Designing a minibinder against a RelE/ParE family toxin

A histidine on a strand, surrounded by arginines and acidic residues, marks this site on a RelE/ParE family toxin from a type II toxin-antitoxin system.

Target sequence: MSPKRGDRVTVPPPDDEWDVRFGTSEAVRGWEELCRLALSNTRRCLEALRSEPRSRSNHERQHRLRGDLATHQHNGRNLEQWEYEVTSGGRVRYVINDDDRTIWIVYASPRHPKDTDR

Starting binder, a helical design of 71 residues: NKLDDREEKIFSKLLLLIGKKAKKEGLSEEERIEVHEEAYEQDSVGDLIAFFFKVFPPIPEDIKSVIDILQ

Modelled complex:
Amino acid sequence: MSPKRGDRVTVPPPDDEWDVRFGTSEAVRGWEELCRLALSNTRRCLEALRSEPRSRSNHERQHRLRGDLATHQHNGRNLEQWEYEVTSGGRVRYVINDDDRTIWIVYASPRHPKDTDR
Amino acid sequence: NKLDDREEKIFSKLLLLIGKKAKKEGLSEEERIEVHEEAYEQDSVGDLIAFFFKVFPPIPEDIKSVIDILQ
Repeated sequence: MSPKRGDRVTVPPPDDEWDVRFGTSEAVRGWEELCRLALSNTRRCLEALRSEPRSRSNHERQHRLRGDLATHQHNGRNLEQWEYEVTSGGRVRYVINDDDRTIWIVYASPRHPKDTDR
Repeated sequence: NKLDDREEKIFSKLLLLIGKKAKKEGLSEEERIEVHEEAYEQDSVGDLIAFFFKVFPPIPEDIKSVIDILQ
């Protein structure tokens, strides 16, 4: 999408970085709350997603989810799903699209979500 | 044979705990990768806890952390 007058000036991501985008309106709202409550940690999360969304060495913060959560449907595709711990209770879930090298944030919250109990 | 949603949530919290412990104990990057990859492949919450205390002999702080996660 071409930039429009009034838009923030940006550059395309370099070839060695991932393009990080919001996949849901819920993710936008949760991300904004994380920024208000824990800006520095949230910034670290974004940097990690841009550079190492499949980090093999940052497992104190991020790992691929397992079981039914190991994939998440985004725009008709089942993509691998990961979770990043931003704070002790704050979580970001994201899916990885290798075709266009895009990370979609599909969930964000300052409070750990309660999964279904069935 | 598969973990239910509650068990997977507990498993995920234990993976994070193990990752934090590995870093706190000063394991090298290569060692941290190996610990996580083996932890990730455990077949149950119980097996993961056993693995944790095999790699990092139990101390009261870590036992409490595991108990808190299980509740």

That histidine is target H63. Nothing here is measured in a laboratory: structures and binding outcomes alike are computed. All mutations are in the binder, and each variant is built on and compared with the current lead, initially the starting design.

1. Q: Binder L15 rests against target H63, and binder E37 forms a salt bridge with target R56. What do L15H and E37F do together?
A: Predicted binding is far weaker, with no reliable placement of the binder. Losing either the nonpolar contact or the charge pair could be responsible.

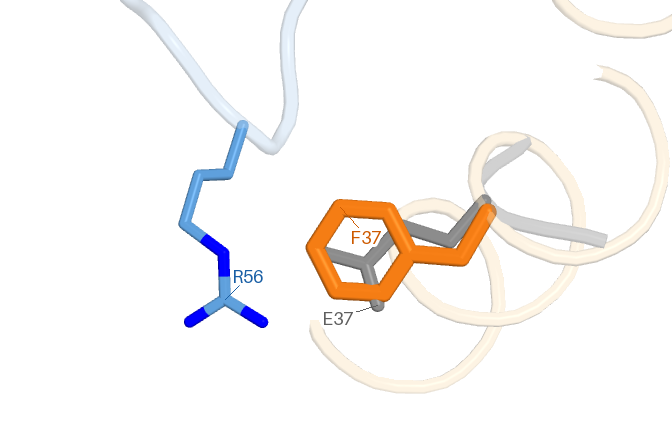
E37F near target R56, overlaid on the lead's pose, with the old side chain gray, the new one orange and target residues blue. Only one of the repeated predictions is pictured each time, with dashes for its possible hydrogen bonds; the discussion ignores those that don't recur across predictions.

2. Q: Binder E8 pairs with target R66, while binder K20 touches target E60 and pairs with target E85. How does E8Y with K20R fare?
A: The pair is predicted to be very damaging, and no convincing complex emerges. Tyrosine removes a charge and arginine reshapes one, but their effects cannot be separated.

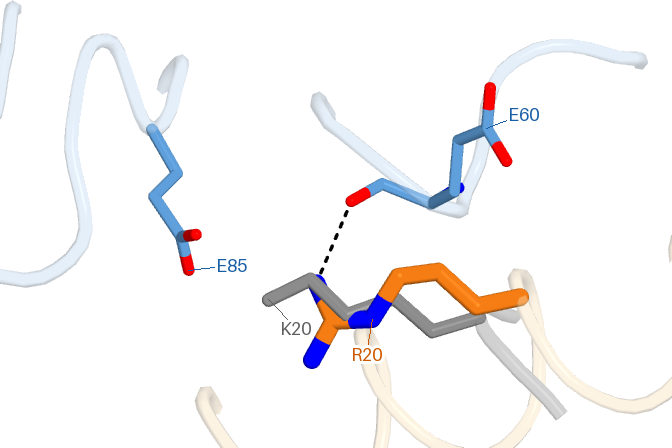
K20R with target E60 and E85.

3. Q: Binder L3 grazes target R66, and binder L16 lies against target R61, H63 and E85. What follows from L3A and L16D?
A: They are expected to hurt badly, leaving the binding mode uncertain. A plausible cause is the exchange of a well-packed leucine for a negative charge near target E85, though L3A may contribute.

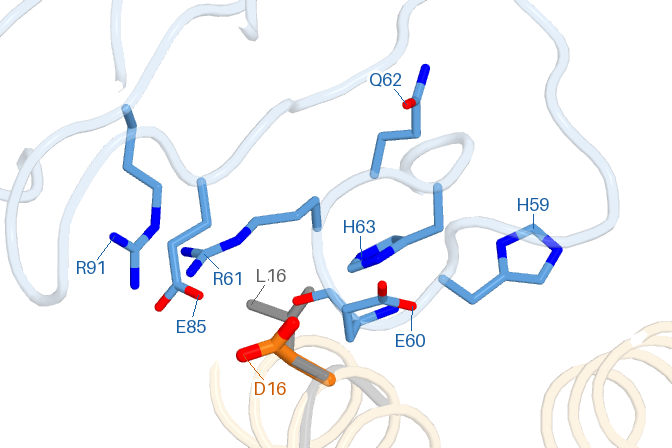
L16D overlaid on the lead's pose, among target residues including R61, H63 and E85.

4. Q: What about L15H alone, replacing the leucine against target H63?
A: Predicted binding is much weaker, and the binder finds no dependable position. This mutation suffices for a large loss, perhaps because a polar ring cannot reproduce leucine's fit.

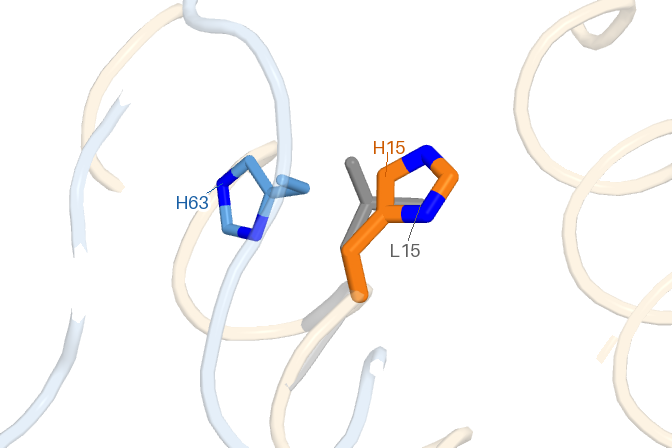
L15H beside target H63, overlaid on the lead's pose.

5. Q: What happens when E37N replaces the glutamate paired with target R56?
A: It is predicted to be severely damaging, with no clear bound arrangement. Asparagine is shorter and neutral, which suggests that the salt bridge anchors the binder's second helix.

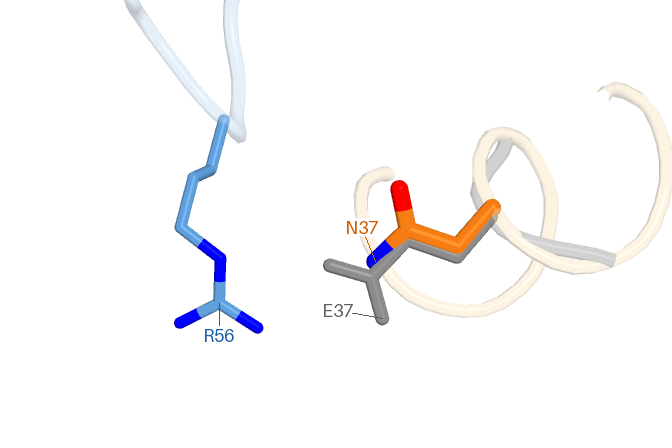
E37N beside target R56, overlaid on the lead's pose.

6. Q: Binder K9 brushes target H112, P113 and D115, and binder L15 meets target H63. How do K9E and L15M compare?
A: Predicted binding is weaker. Binder E9 gains a salt bridge to target R93 and M15 still touches the histidine, but binder E29 loses its hydrogen bond to target S57. These mixed changes do not settle the cause.

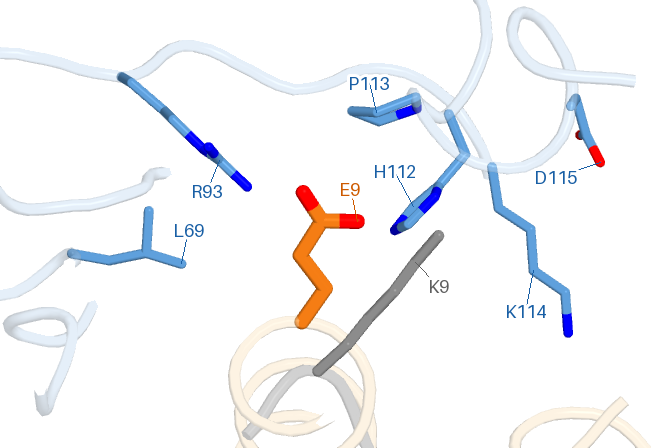
K9E with target residues including R93, H112, P113 and D115.

7. Q: How does L15Y affect the spot where leucine covers target H63?
A: It is expected to hurt greatly. No trustworthy complex forms in the prediction, possibly because tyrosine is too bulky for this space.

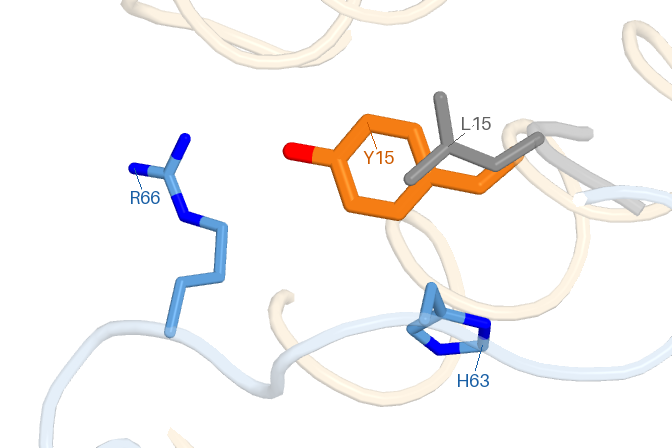
L15Y with target H63 and R66.

8. Q: Binder G19, in the first helix, only skims target H59 and E60. What does G19H do?
A: Predicted binding becomes far weaker, and the pose is unresolved. Having no side chain probably lets glycine sit close to this target loop.

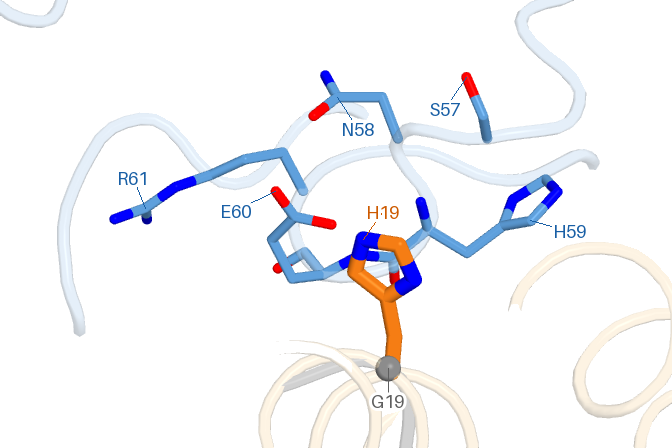
G19H overlaid on the lead's pose, beside target S57 through R61.

9. Q: Binder K13, also in the first helix, has no lasting target contact. What comes of K13D?
A: It is predicted to be advantageous, and this variant becomes the current lead. Binder D13 forms a salt bridge with target R91 and a hydrogen bond with target H112. These apparently outweigh repulsion from nearby target E83.

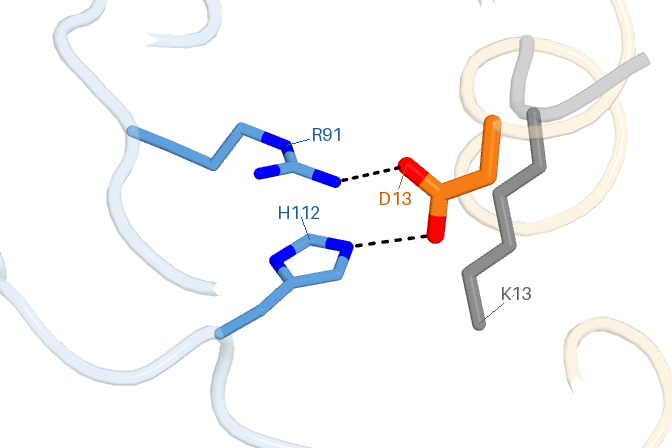
K13D with target R91 and H112.

10. Q: Binder D5 sits near the like-charged target D68, and binder L15 contacts target H63. What is the effect of D5N with L15Q?
A: Much weaker binding is predicted. Binder N5 touches target L69 and Q15 stays on the histidine, but binder K2 loses a salt bridge to target D68. Given the other substitutions for L15, polar glutamine is the likelier cause.

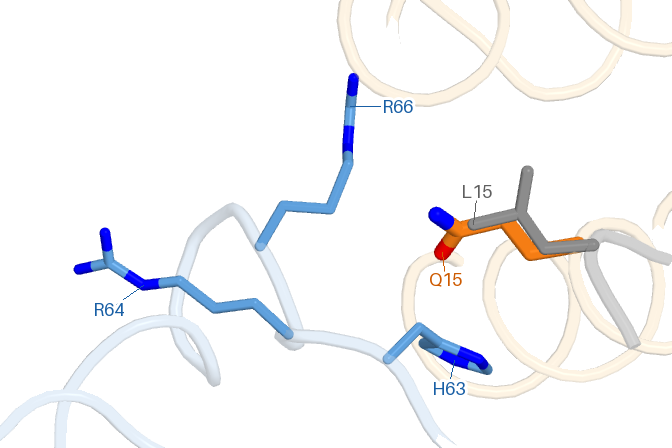
L15Q with target H63, R64 and R66.

11. Q: What if D5K reverses that charge beside target D68?
A: The mutation is predicted to be tolerated, with about the same binding, and is not kept. Binder K5 lies against target D68, L69 and D117, and binder R6 pairs with target D115. Why these contacts bring no gain is unclear.

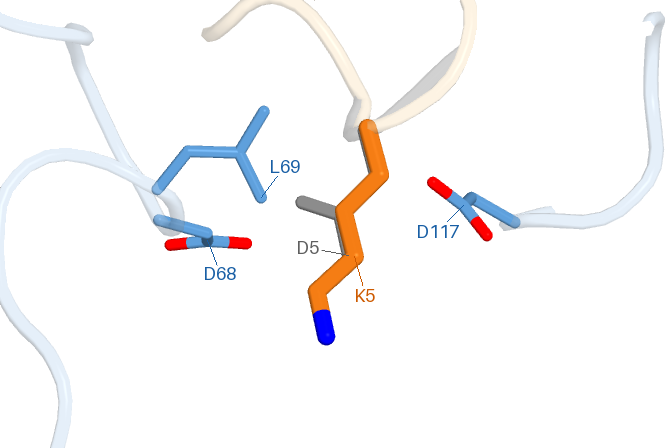
D5K with target D68, L69 and D117.

12. Q: Binder D4, in the opening loop, has no stable partner, while binder E8 forms a salt bridge with target R66. How do D4N and E8A fare?
A: Together they are expected to help, and both enter the current lead. Binder A8 nestles against target L69, N4 grazes target D68, and binder L3 gains a backbone-to-backbone hydrogen bond with that aspartate. Less bulk and negative charge may let this end settle against the target loop, though neither mutation can be credited alone.

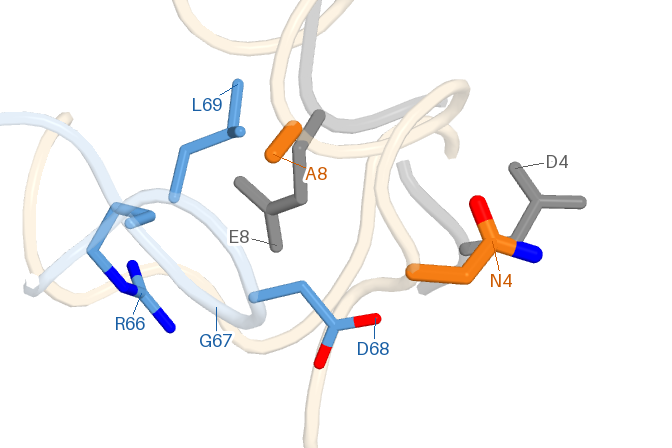
E8A and D4N with target R66, G67, D68 and L69.

13. Q: Binder L3 now bonds to the backbone of target D68, while binder R6 makes no consistent contact. What do L3S and R6P do?
A: The combination is predicted to be damaging. Binder S3 lacks the backbone bond and only brushes target L69 and R93. Either serine in the loop or proline early in the helix might rearrange this end.

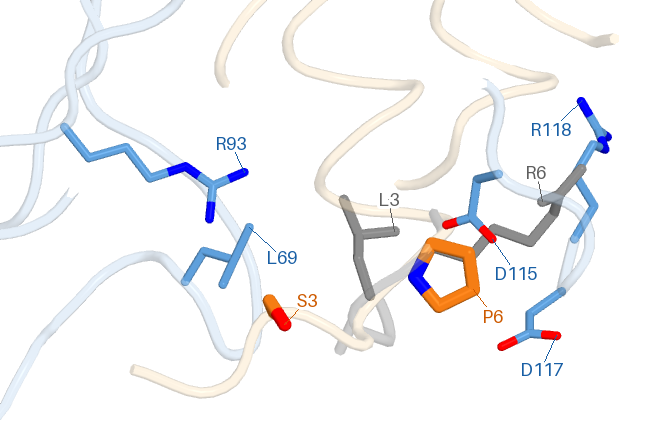
L3S and R6P, with the lead overlaid on the variant's pose, near target residues including L69, R93 and D115.

14. Q: Binder E41, in the second helix, makes only glancing contact with target R66. Does E41Y matter?
A: Predicted binding is essentially unchanged, so the current lead stays. Tyrosine hardly reaches the arginine either, suggesting a peripheral position.

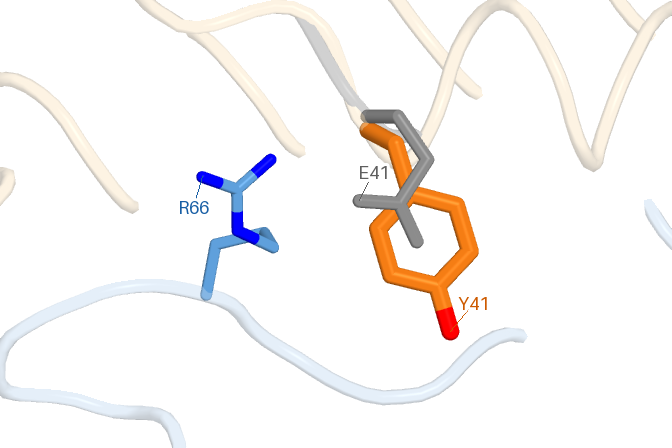
E41Y with target R66.

15. Q: Binder K9 now lies near another positive residue, target R93. What does K9E do by itself?
A: Predicted binding is stronger, and the mutation joins the current lead. A salt bridge to target R93 replaces the repulsion, the likely source of the gain. This points toward L15M as the problem in variant 6, although the background differs.

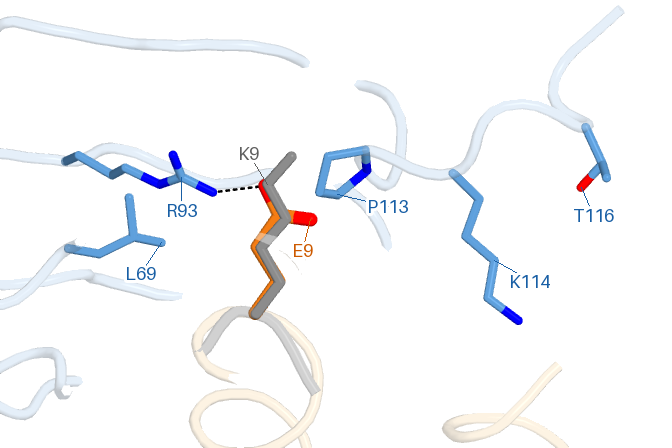
K9E with target residues including L69, R93 and K114.

16. Q: Binder L70, in the fourth helix, lightly touches target K114. What results from L70G?
A: It is predicted to be tolerated, without clear benefit, and is not carried forward. Glycine makes no steady target contact, so the leucine probably adds little to the interface.

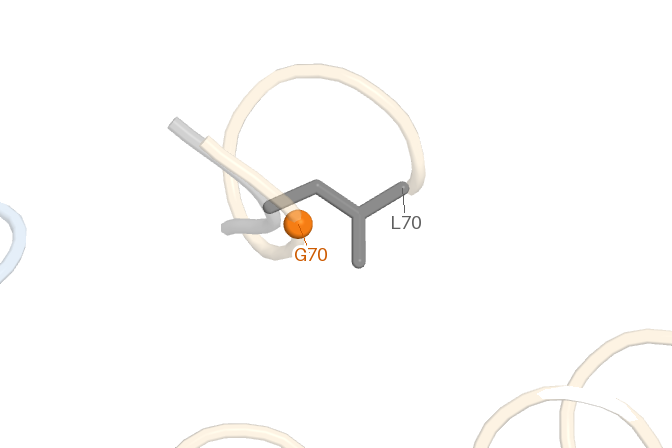
L70G, with no target residue close enough to draw.

17. Q: Binder K20 rests on target E60 and pairs with target E85, near the positive target R61. How does K20I fare?
A: It is expected to hurt. Isoleucine still touches target E60, but the salt bridge disappears, as does a backbone hydrogen bond between binder S12 and target H63. Lysine's pairing seems worth the nearby repulsion.

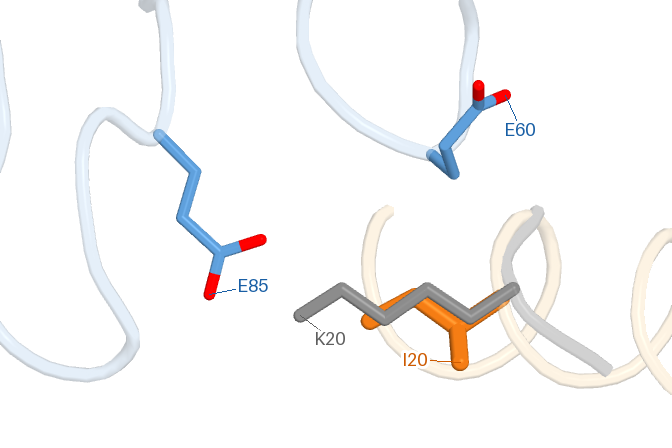
K20I with target E60 and E85.

The best design overall is variant 15, which carries D4N, E8A, K9E and K13D. Its interface is confidently modelled, and its predicted binding is far stronger than that of the start.

Final sequence: NKLNDREAEIFSDLLLLIGKKAKKEGLSEEERIEVHEEAYEQDSVGDLIAFFFKVFPPIPEDIKSVIDILQ

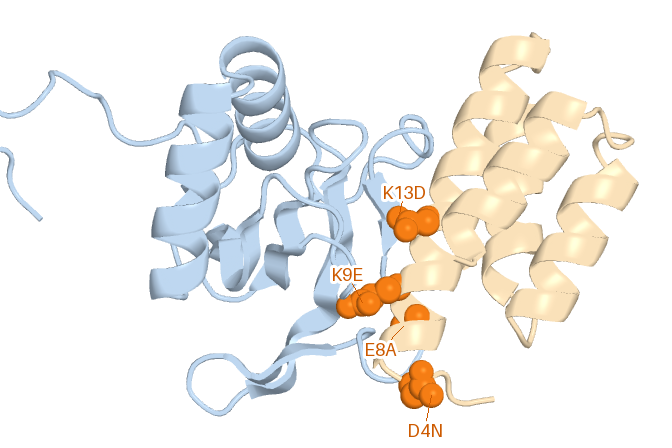
The final complex, with the target pale blue, the binder pale orange and side chains that differ from the start as orange spheres.

The predictions favor a first helix with a snug nonpolar center: binder L15 and L16 against target H63, binder S12 hydrogen bonding to it, and glycine at position 19. Around this center they favor complementary charges, with acidic side chains at binder positions 9, 13 and 37 facing target R93, R91 and R56, and lysine at position 20 facing target E85. Binder N4 and A8 are favored as a pair beside target D68 and L69. Binder F11, K23, H36 and Y40 also line the modelled interface, but are untested.

The changes to avoid, by these predictions, are polar or aromatic replacements at binder position 15, bulk at 19, and loss of charge at 20 or 37. Aspartate at 16, methionine at 15 and the L3S/R6P combination are also suspect, though seen only in double mutants.